The target is a universal stress protein from Pelotomaculum sp. PtaB.Bin104. The site centres on its C-terminal strand and takes in the neighbouring loops, parts of two helices and the N-terminus.

Target sequence: MYDKILVAFDNGNQSQKALDNAIKLARSLKSKISIVTSFNISDYTLSFGEVAVRKEIEDQTRSHIEEILKSAAEKVAQEGIEVNTEILYGTPGEAIAQYAKDKNVNLIVIGSNNRNAIGRMFLGSVSNYVVHHAQRPVLVIRE

Starting design, a 75-residue minibinder: HSVFSIKYIPDGVNVDELLEESDDSLILDVEVLIRENGEEVVYPSRLLVVDERLFFEYEGEWVEIIPEEFEYLNQ

Predicted starting complex, target first:
């Protein structure tokens, strides 16, 4: 039974396509959708170095992610699908795989914008990690 | 191109009765990633959703994907 589909979303082209495909699947499977965006605070902290500047940058980034997730959730809700959103912290691939396990997600839908050799799949670092470490079915949306 | 990852292929099933009893089905063209003899192989396939169940096409048969029974690449 496919009660819950997880979409990893960063508002890029492939993640928009992932969301569109997840909507199609959720309508047919009668599933709910969870939309997640990962945010690695350590990357921004190292880049700026000041505590006060770090707090301001973190707050602005969080607000932007919340707007992105709100817009994506509205798109899902317009299709009559139950939806929730979550911001995940830490290394993106690990956070996504752990969330799917913790929430008993039945299917992960994720975008990838990297390609290489014909006959072999080449994935971006996040989608590659999720495909190889998630203990749930994973659908990767490319081009 | 969409990619669906699996580790091994269970026996196929017949979906004809499900398709006859359901007015609503979805088919998506995908690529399936399978690990065979320690090597990752990609081949064209289709996903079928019918009766709230998910299948993929393998060697002319439909194989059901059951989340709790699904083999993963991380072994």
């Amino acid at each position: 039974m496919y009660d819950k589909i997880l979409v990893a979303f960063d508002n890029g082209n492939q993640s928009q396509k992932a969301l569109d495909n997840a909507i199609k699947l959720a309508r047919s499977l009668k599933s709910k959708i969870s939309i997640v965006t990962s945010f690695n605070i350590s990357d921004y902290t190292l880049s700026f170095g000041e505590v006060a500047v770090r707090k301001e940058i973190e707050d602005q980034t969080r607000s932007h992610i919340e707007e992105i997730l709100k817009s994506a959730a509205e798109k899902v809700a317009q299709e009559g699908i139950e939806v929730n959103t979550e911001i995940l912290y830490g290394t993106p691939g690990e956070a996504i795989a752990q969330y799917a396990k913790d929430k008993n997600v039945n299917l992960i839908v994720i975008g990838s914008n990297n390609r290489n050799a014909i006959g072999r799949m080449f994935l971006g670092s996040v989608s590659n990690y999720v495909v190889h470490h998630a203990q749930r079915p994973v659908l990767v949306i490319r081009e | 191109h969409s990619v669906f990852s699996i580790k091994y292929i269970p026996d196929g099933v017949n979906v004809d009765e499900l398709l006859e009893e359901s007015d609503d089905s979805l088919i998506l063209d995908v690529e399936v990633l399978i690990r065979e003899n320690g090597e990752e192989v990609v081949y064209p396939s289709r996903l079928l959703v019918v009766d709230e169940r998910l299948f993929f096409e393998y060697e002319g048969e439909w194989v059901e994907i059951i989340p709790e029974e699904f083999e993963y690449l991380n072994q």

All structures and binding effects described here are computed predictions, not measurements.

In the starting model, the binder's first strand pairs with the target's C-terminal strand, with binder Val3 and Ser5 making backbone hydrogen bonds to target Val140 and Val138. Other binder strands cover target Leu25, Ser28 and Leu29, and the binder's C-terminal helix lies over target Pro137. Each step modifies the best design so far, called the reference, and its substitutions are carried forward only if the variant ranks better.

Step 1 makes the substitutions L47D/E52L. Binder Leu47, in the third strand, rests against target Leu139, and the loop residue Glu52 against target Lys30. The variant ranks far worse and cannot be placed on the target with confidence. Putting a charged aspartate against a leucine is a plausible cause, although the two changes are not separated.

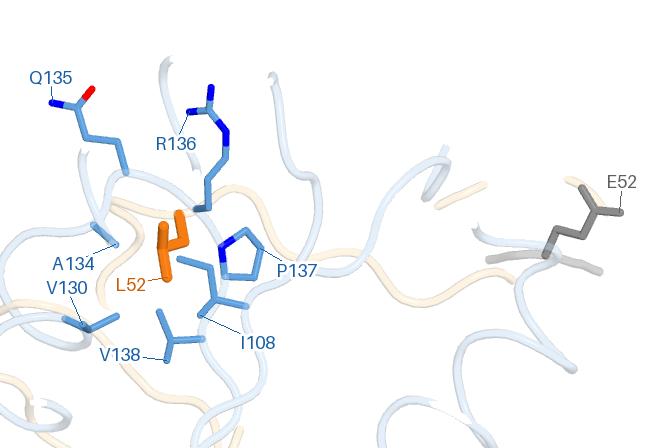
E52L, with the variant overlaid on the earlier pose, shows the old side chain in gray, the new in orange and target residues, including Gln135, Arg136 and Pro137, in blue. In every panel, a dashed line is a polar contact in that particular model; the text follows the consensus of the predictions, so the two can differ.

Step 2, F4S/Y72E, replaces two of the binder's aromatic residues. Phe4, in the first strand, contacts target Leu107, Pro137, Val138 and Leu139, while Tyr72, in the C-terminal helix, covers target Gln135, Arg136 and Pro137. The pair is predicted to impair binding severely. No reliable binding mode remains, probably because small or charged side chains cannot cover the nonpolar surface around target Pro137.

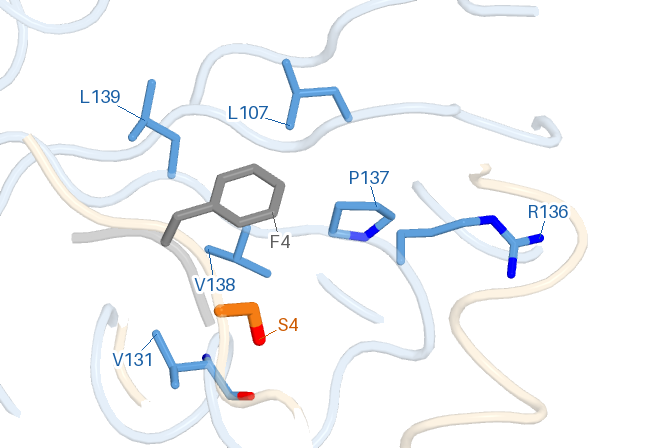
F4S, overlaid on the earlier pose, with target Leu107, Pro137, Val138 and Leu139.

In step 3, E52W changes only the binder loop residue that leans on target Lys30. The result is a poorer predicted binder. Tryptophan reaches target Leu29 as well as Lys30, so lost contact does not explain the decline; a bulky ring may simply suit this loop poorly.

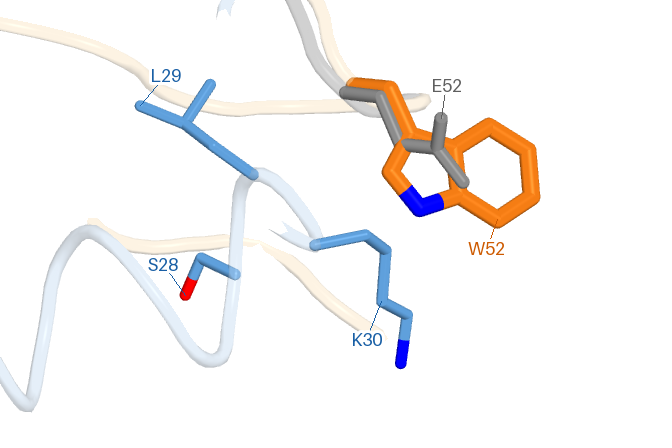
E52W beside target Ser28, Leu29 and Lys30.

Step 4 tests F4W/P67M. Binder Phe4 occupies the patch around target Leu107 and Leu139, and Pro67, in the C-terminal helix, meets target Tyr2, Asn106 and Pro137. This variant ranks far worse, and its position on the target is uncertain. Tryptophan may be too large for the patch, or the helix may depend on proline's rigidity.

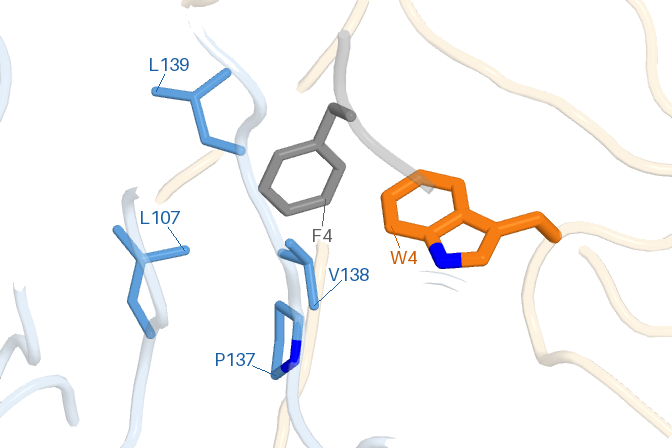
F4W, overlaid on the earlier pose, with target Leu107, Pro137, Val138 and Leu139.

Step 5 introduces D24N/V49D. Binder Asp24, in a loop, only grazes target Lys30, whereas Val49, in the third strand, sits against target Ser28 and Leu29. Binding is predicted to be greatly impaired, and no dependable complex emerges. V49D is the likelier cause, since a carboxylate there would have to shed water beside a leucine.

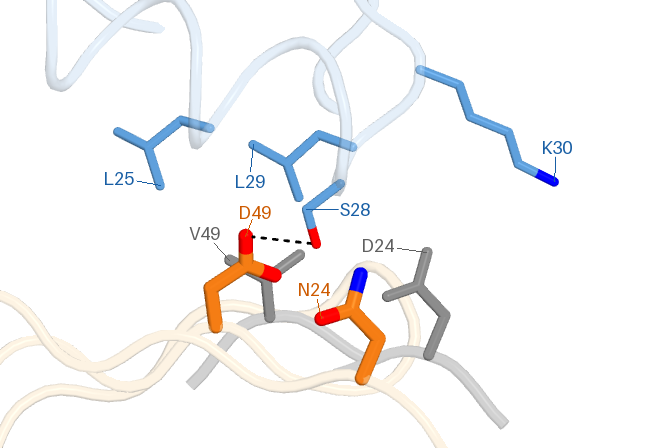
D24N/V49D with target Leu25, Ser28, Leu29 and Lys30.

Step 6, F70Y, adds a hydroxyl to a residue of the binder's C-terminal helix that has no persistent target contact. It is predicted to improve binding, and the variant becomes the reference. Tyr70 lies across target Gln135, Arg136 and Pro137, taking over the first two from binder Tyr72. Binder Glu71 gains a salt bridge to target Arg136 and Pro67 reaches target Met1, although Leu47 leaves target Leu139. The more polar ring appears to seat the helix better on this partly polar loop.

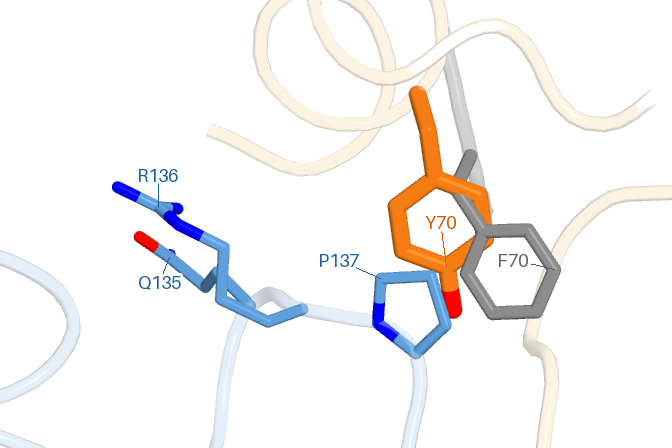
F70Y with target Gln135, Arg136 and Pro137.

Step 7 makes I6L, at a first-strand position with no lasting target contact. The variant ranks worse. Leucine makes no lasting contact either, and although binder Leu47 regains target Leu139, Ser5 loses its backbone bond to target Val138 and Val3 its contact with target Arg142. The β-branched isoleucine may help hold the strand in shape for pairing.

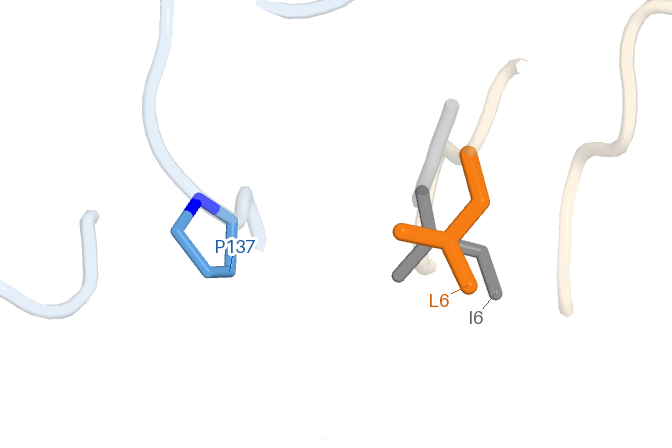
I6L with target Pro137.

In step 8, E40L replaces a third-strand glutamate that touches and hydrogen bonds to target His132. The substitution is predicted to impair binding. Leucine contacts target Met121 instead, while binder His1 loses its backbone bond to target Arg142 and Glu71 its packing against target Arg136. The new nonpolar contact apparently does not repay the lost polar ones.

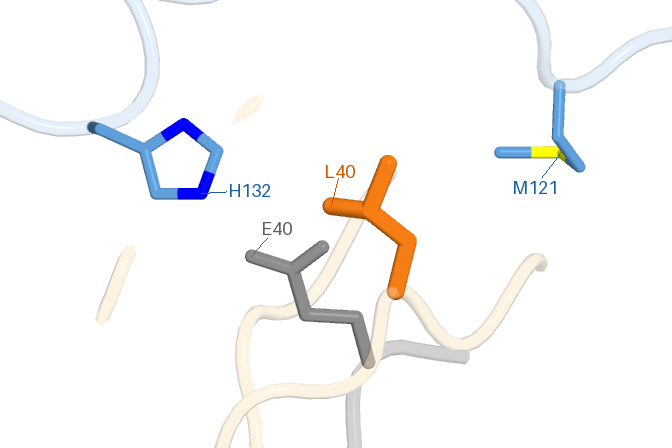
E40L with target Met121 and His132.

Step 9 combines L54S/I65W. Binder Leu54, in the fourth strand, touches target Tyr2; Ile65, in the fifth, bonds to that tyrosine through its backbone and contacts target Pro137. The variant is a far poorer predicted binder, with no well-defined placement. Serine may leave the tyrosine uncovered, and tryptophan may crowd the neighbouring surface.

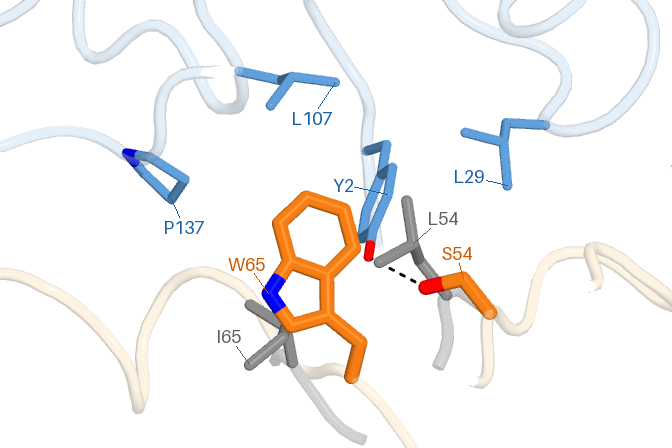
L54S/I65W with target Tyr2, Leu29, Leu107 and Pro137.

Step 10 applies E52T/I66L. In the current reference, binder Glu52 contacts target Leu29 and Lys30, and Ile66 just brushes target Tyr2. The pair ranks worse. Both new residues keep those contacts, but binder Glu71 no longer rests against target Arg136. The local contacts do not reveal which substitution is responsible.

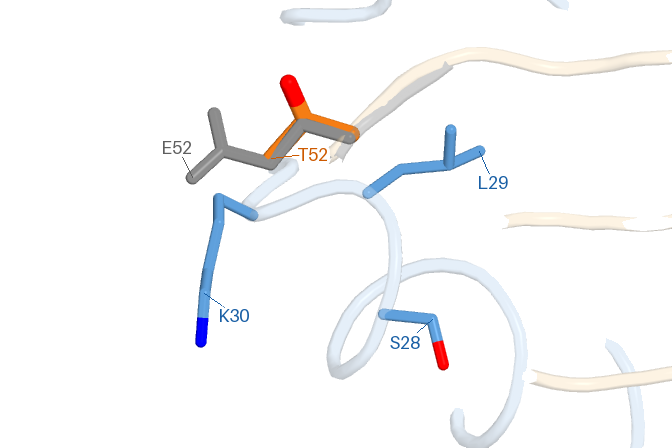
E52T beside target Ser28, Leu29 and Lys30.

Step 11, H1Q/K7S, alters both ends of the binder's first strand. His1 shares a backbone hydrogen bond with target Arg142, and Lys7 lies against target His132 and bonds to its backbone. The variant ranks better, and both substitutions are kept. Gln1 only skims target Val140, Arg142 and Glu143, and Ser7 has no stable contact. Binder Glu40 loses its packing against target His132, but Arg35 now meets target Val131 and bonds to its backbone. Removing the lysine may make room for that arginine, though neither change is tested alone.

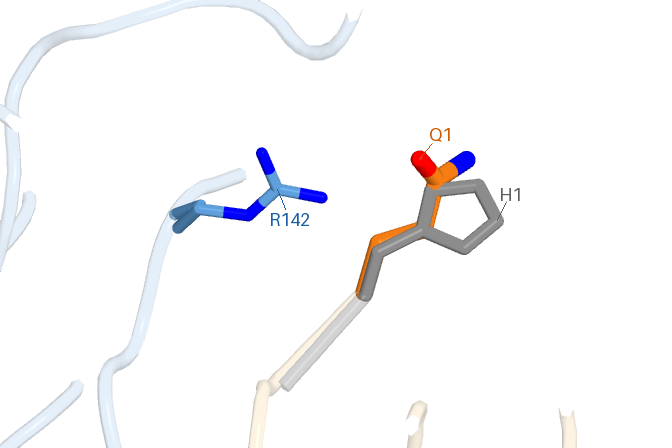
H1Q with target Arg142.

Step 12 makes V3L in the binder's first strand, where valine touches target Met121 and Arg142 and pairs with the backbone of target Val140. The result is a better predicted binder and the new reference. Leu3 keeps the backbone bond and the methionine contact, and exchanges target Arg142 for Leu123. Its greater length probably lets it cover more of this hydrophobic loop.

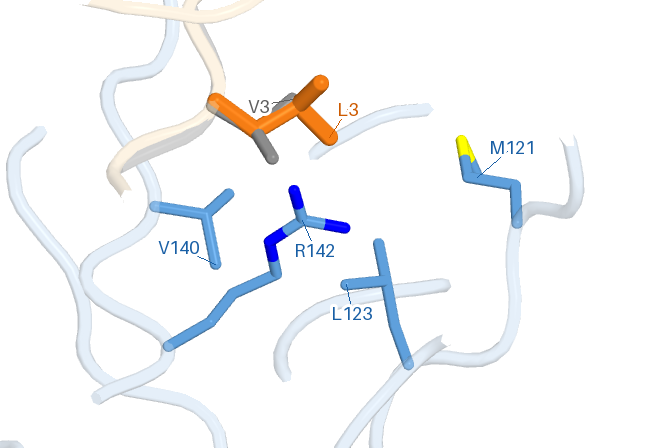
V3L with target Met121, Leu123, Val140 and Arg142.

In step 13, N74K changes a residue near the binder's C-terminus that rests on target Gln135 and bonds to it through the backbone. Binding is predicted to be impaired. Lysine scarcely reaches the glutamine, binder Glu71 loses a hydrogen bond to target Asn106, and Leu54 parts from target Leu29. A long, positive side chain near target Arg136 may unsettle the helix end.

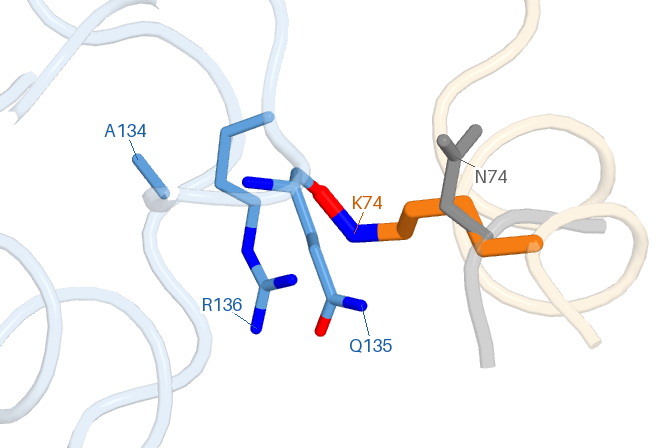
N74K with target Ala134, Gln135 and Arg136.

Step 14, S2P/G12P, puts prolines into two binder loops. Ser2 makes only glancing contact with target Leu139, Val140 and Ile141, and Gly12 has no regular partner on the target. The pair is predicted to improve binding and is carried forward. Pro2 sits against target Leu139 and Ile141, binder Leu3 gains target Arg142, and Pro12 stays out of the interface. A rigid, nonpolar ring plausibly suits the hydrophobic target strand, but stiffening by Pro12 could also contribute.

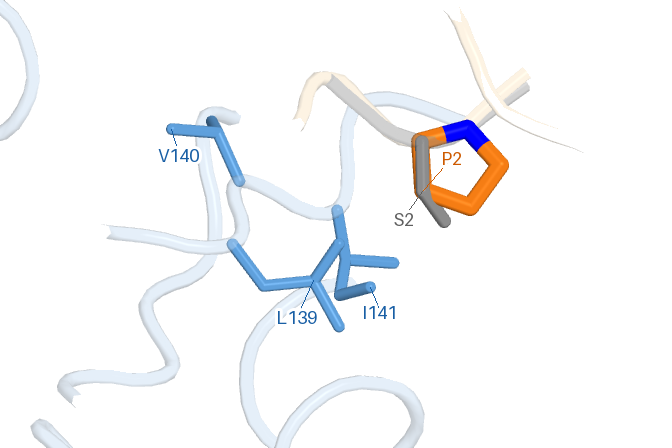
S2P with target Leu139, Val140 and Ile141.

Step 15 tests L54M/Y72K. Binder Leu54 spans target Tyr2 and Leu29, while Tyr72 by now has no sustained target contact. The variant ranks worse. Met54 retains only the tyrosine and Lys72 gains no partner; binder Val42 also loses target Met121, and Glu71 its bond to target Asn106. Branched leucine may fill its space better than methionine, although the added charge cannot be excluded as a cause.

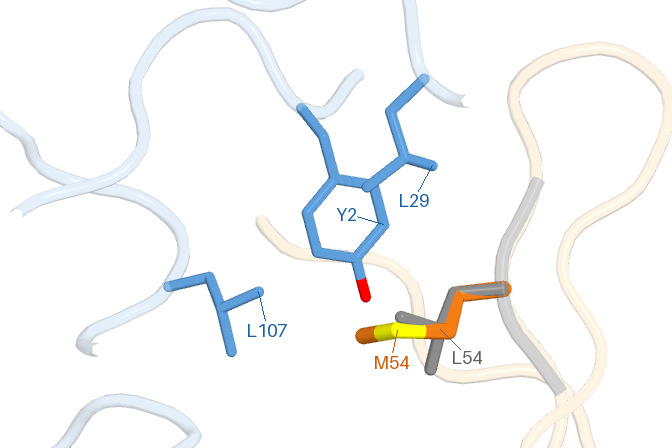
L54M with target Tyr2, Leu29 and Leu107.

Step 16, E31D, shortens the second-strand residue that forms a salt bridge with target Arg142. Predicted binding is essentially unchanged, so the reference keeps Glu31. Aspartate forms the same bridge, suggesting that the flexible arginine accommodates either length.

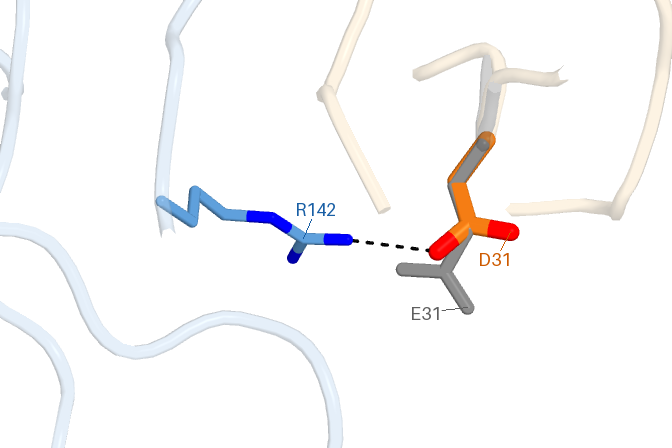
E31D with target Arg142.

In step 17, E52G removes the binder side chain that lies against target Leu29 and Lys30. The variant ranks about the same and is not adopted. Glycine makes only faint contact with target Tyr2, Ser28 and Leu29, and binder Val42 loses target Met121. The glutamate's contacts therefore seem to contribute little, even though tryptophan is disfavored here.

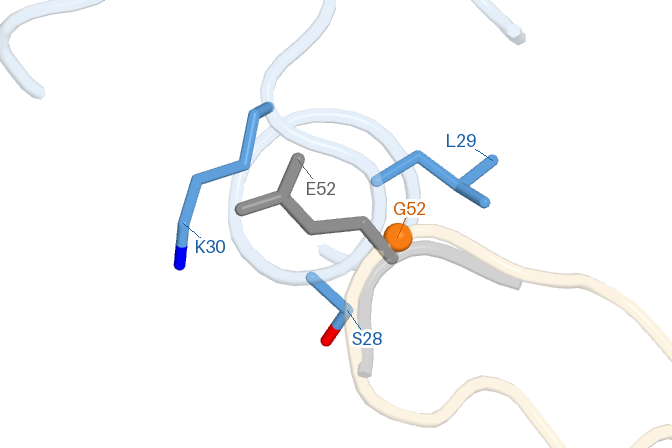
E52G beside target Ser28, Leu29 and Lys30.

Step 18 makes S5N in the binder's first strand, where serine touches target Val131 and pairs with the backbone of target Val138. The substitution is predicted to impair binding sharply. Asparagine preserves both interactions, but binder Arg35 loses its contact and hydrogen bond with target Val131, and Leu54 loses target Leu29. The larger side chain may displace the arginine.

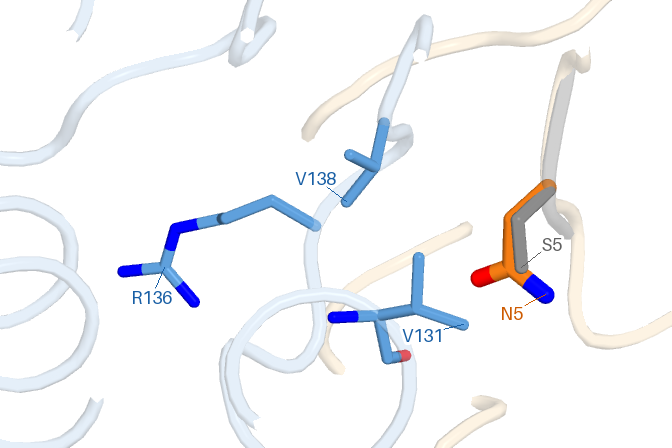
S5N with target Val131, Arg136 and Val138.

Step 19, S5N/V42I, replaces the same serine along with binder Val42, a third-strand residue touching target Met121. The variant is a far poorer predicted binder than the reference. Asn5 again keeps the serine's contacts, with the same losses at binder Arg35 and Leu54. Ile42 does not hold the methionine, although binder Glu40 regains packing against target His132. Given step 18, S5N alone could account for the decline.

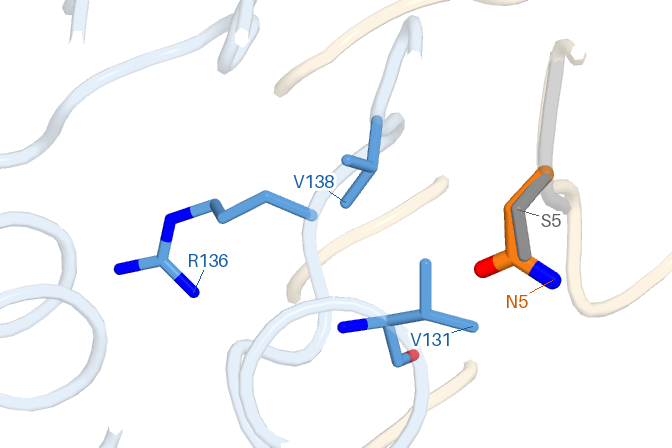
S5N in the S5N/V42I variant, with target Val131, Arg136 and Val138.

The best design overall is the one from step 14, carrying H1Q/S2P/V3L/K7S/G12P/F70Y. It ranks far better than the starting design, and its interface is predicted with confidence.

Final sequence: QPLFSISYIPDPVNVDELLEESDDSLILDVEVLIRENGEEVVYPSRLLVVDERLFFEYEGEWVEIIPEEYEYLNQ

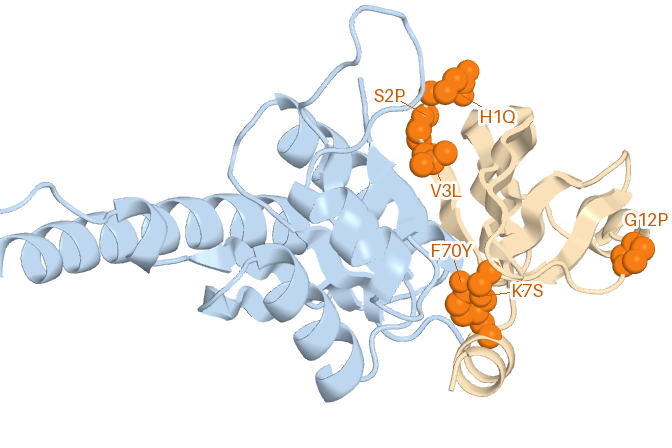
The final complex, with the target in pale blue, the binder in pale orange and side chains that differ from the start as orange spheres.

The predictions favor a binder that pairs a strand with target Val138 and Val140 and covers the adjacent nonpolar surface with well-fitted side chains. In the final model, binder Pro2 meets target Leu139 and Ile141, Leu3 reaches target Leu123, and Phe4 covers target Pro137 and Leu139. Along the same strand, a small serine is preferred at position 5, apparently leaving room for binder Arg35 at target Val131, and isoleucine is preferred to leucine at position 6.

Around that strand, the models favor aliphatic residues at binder positions 49 and 54, facing target Leu29 and Tyr2, and tyrosine at position 70 over target Gln135 to Pro137. Acidic binder residues serve the polar rim: Glu40 bonds to target His132, Glu71 pairs with target Arg136, and either acid at position 31 pairs with target Arg142.

Substitutions disfavored on their own are S5N most strongly, then I6L, E40L, E52W and N74K. On the less direct evidence of paired substitutions, the predictions also argue against aspartate at binder positions 47 and 49, serine at 4 and 54, and bulkier replacements for Phe4, Ile65 and Pro67.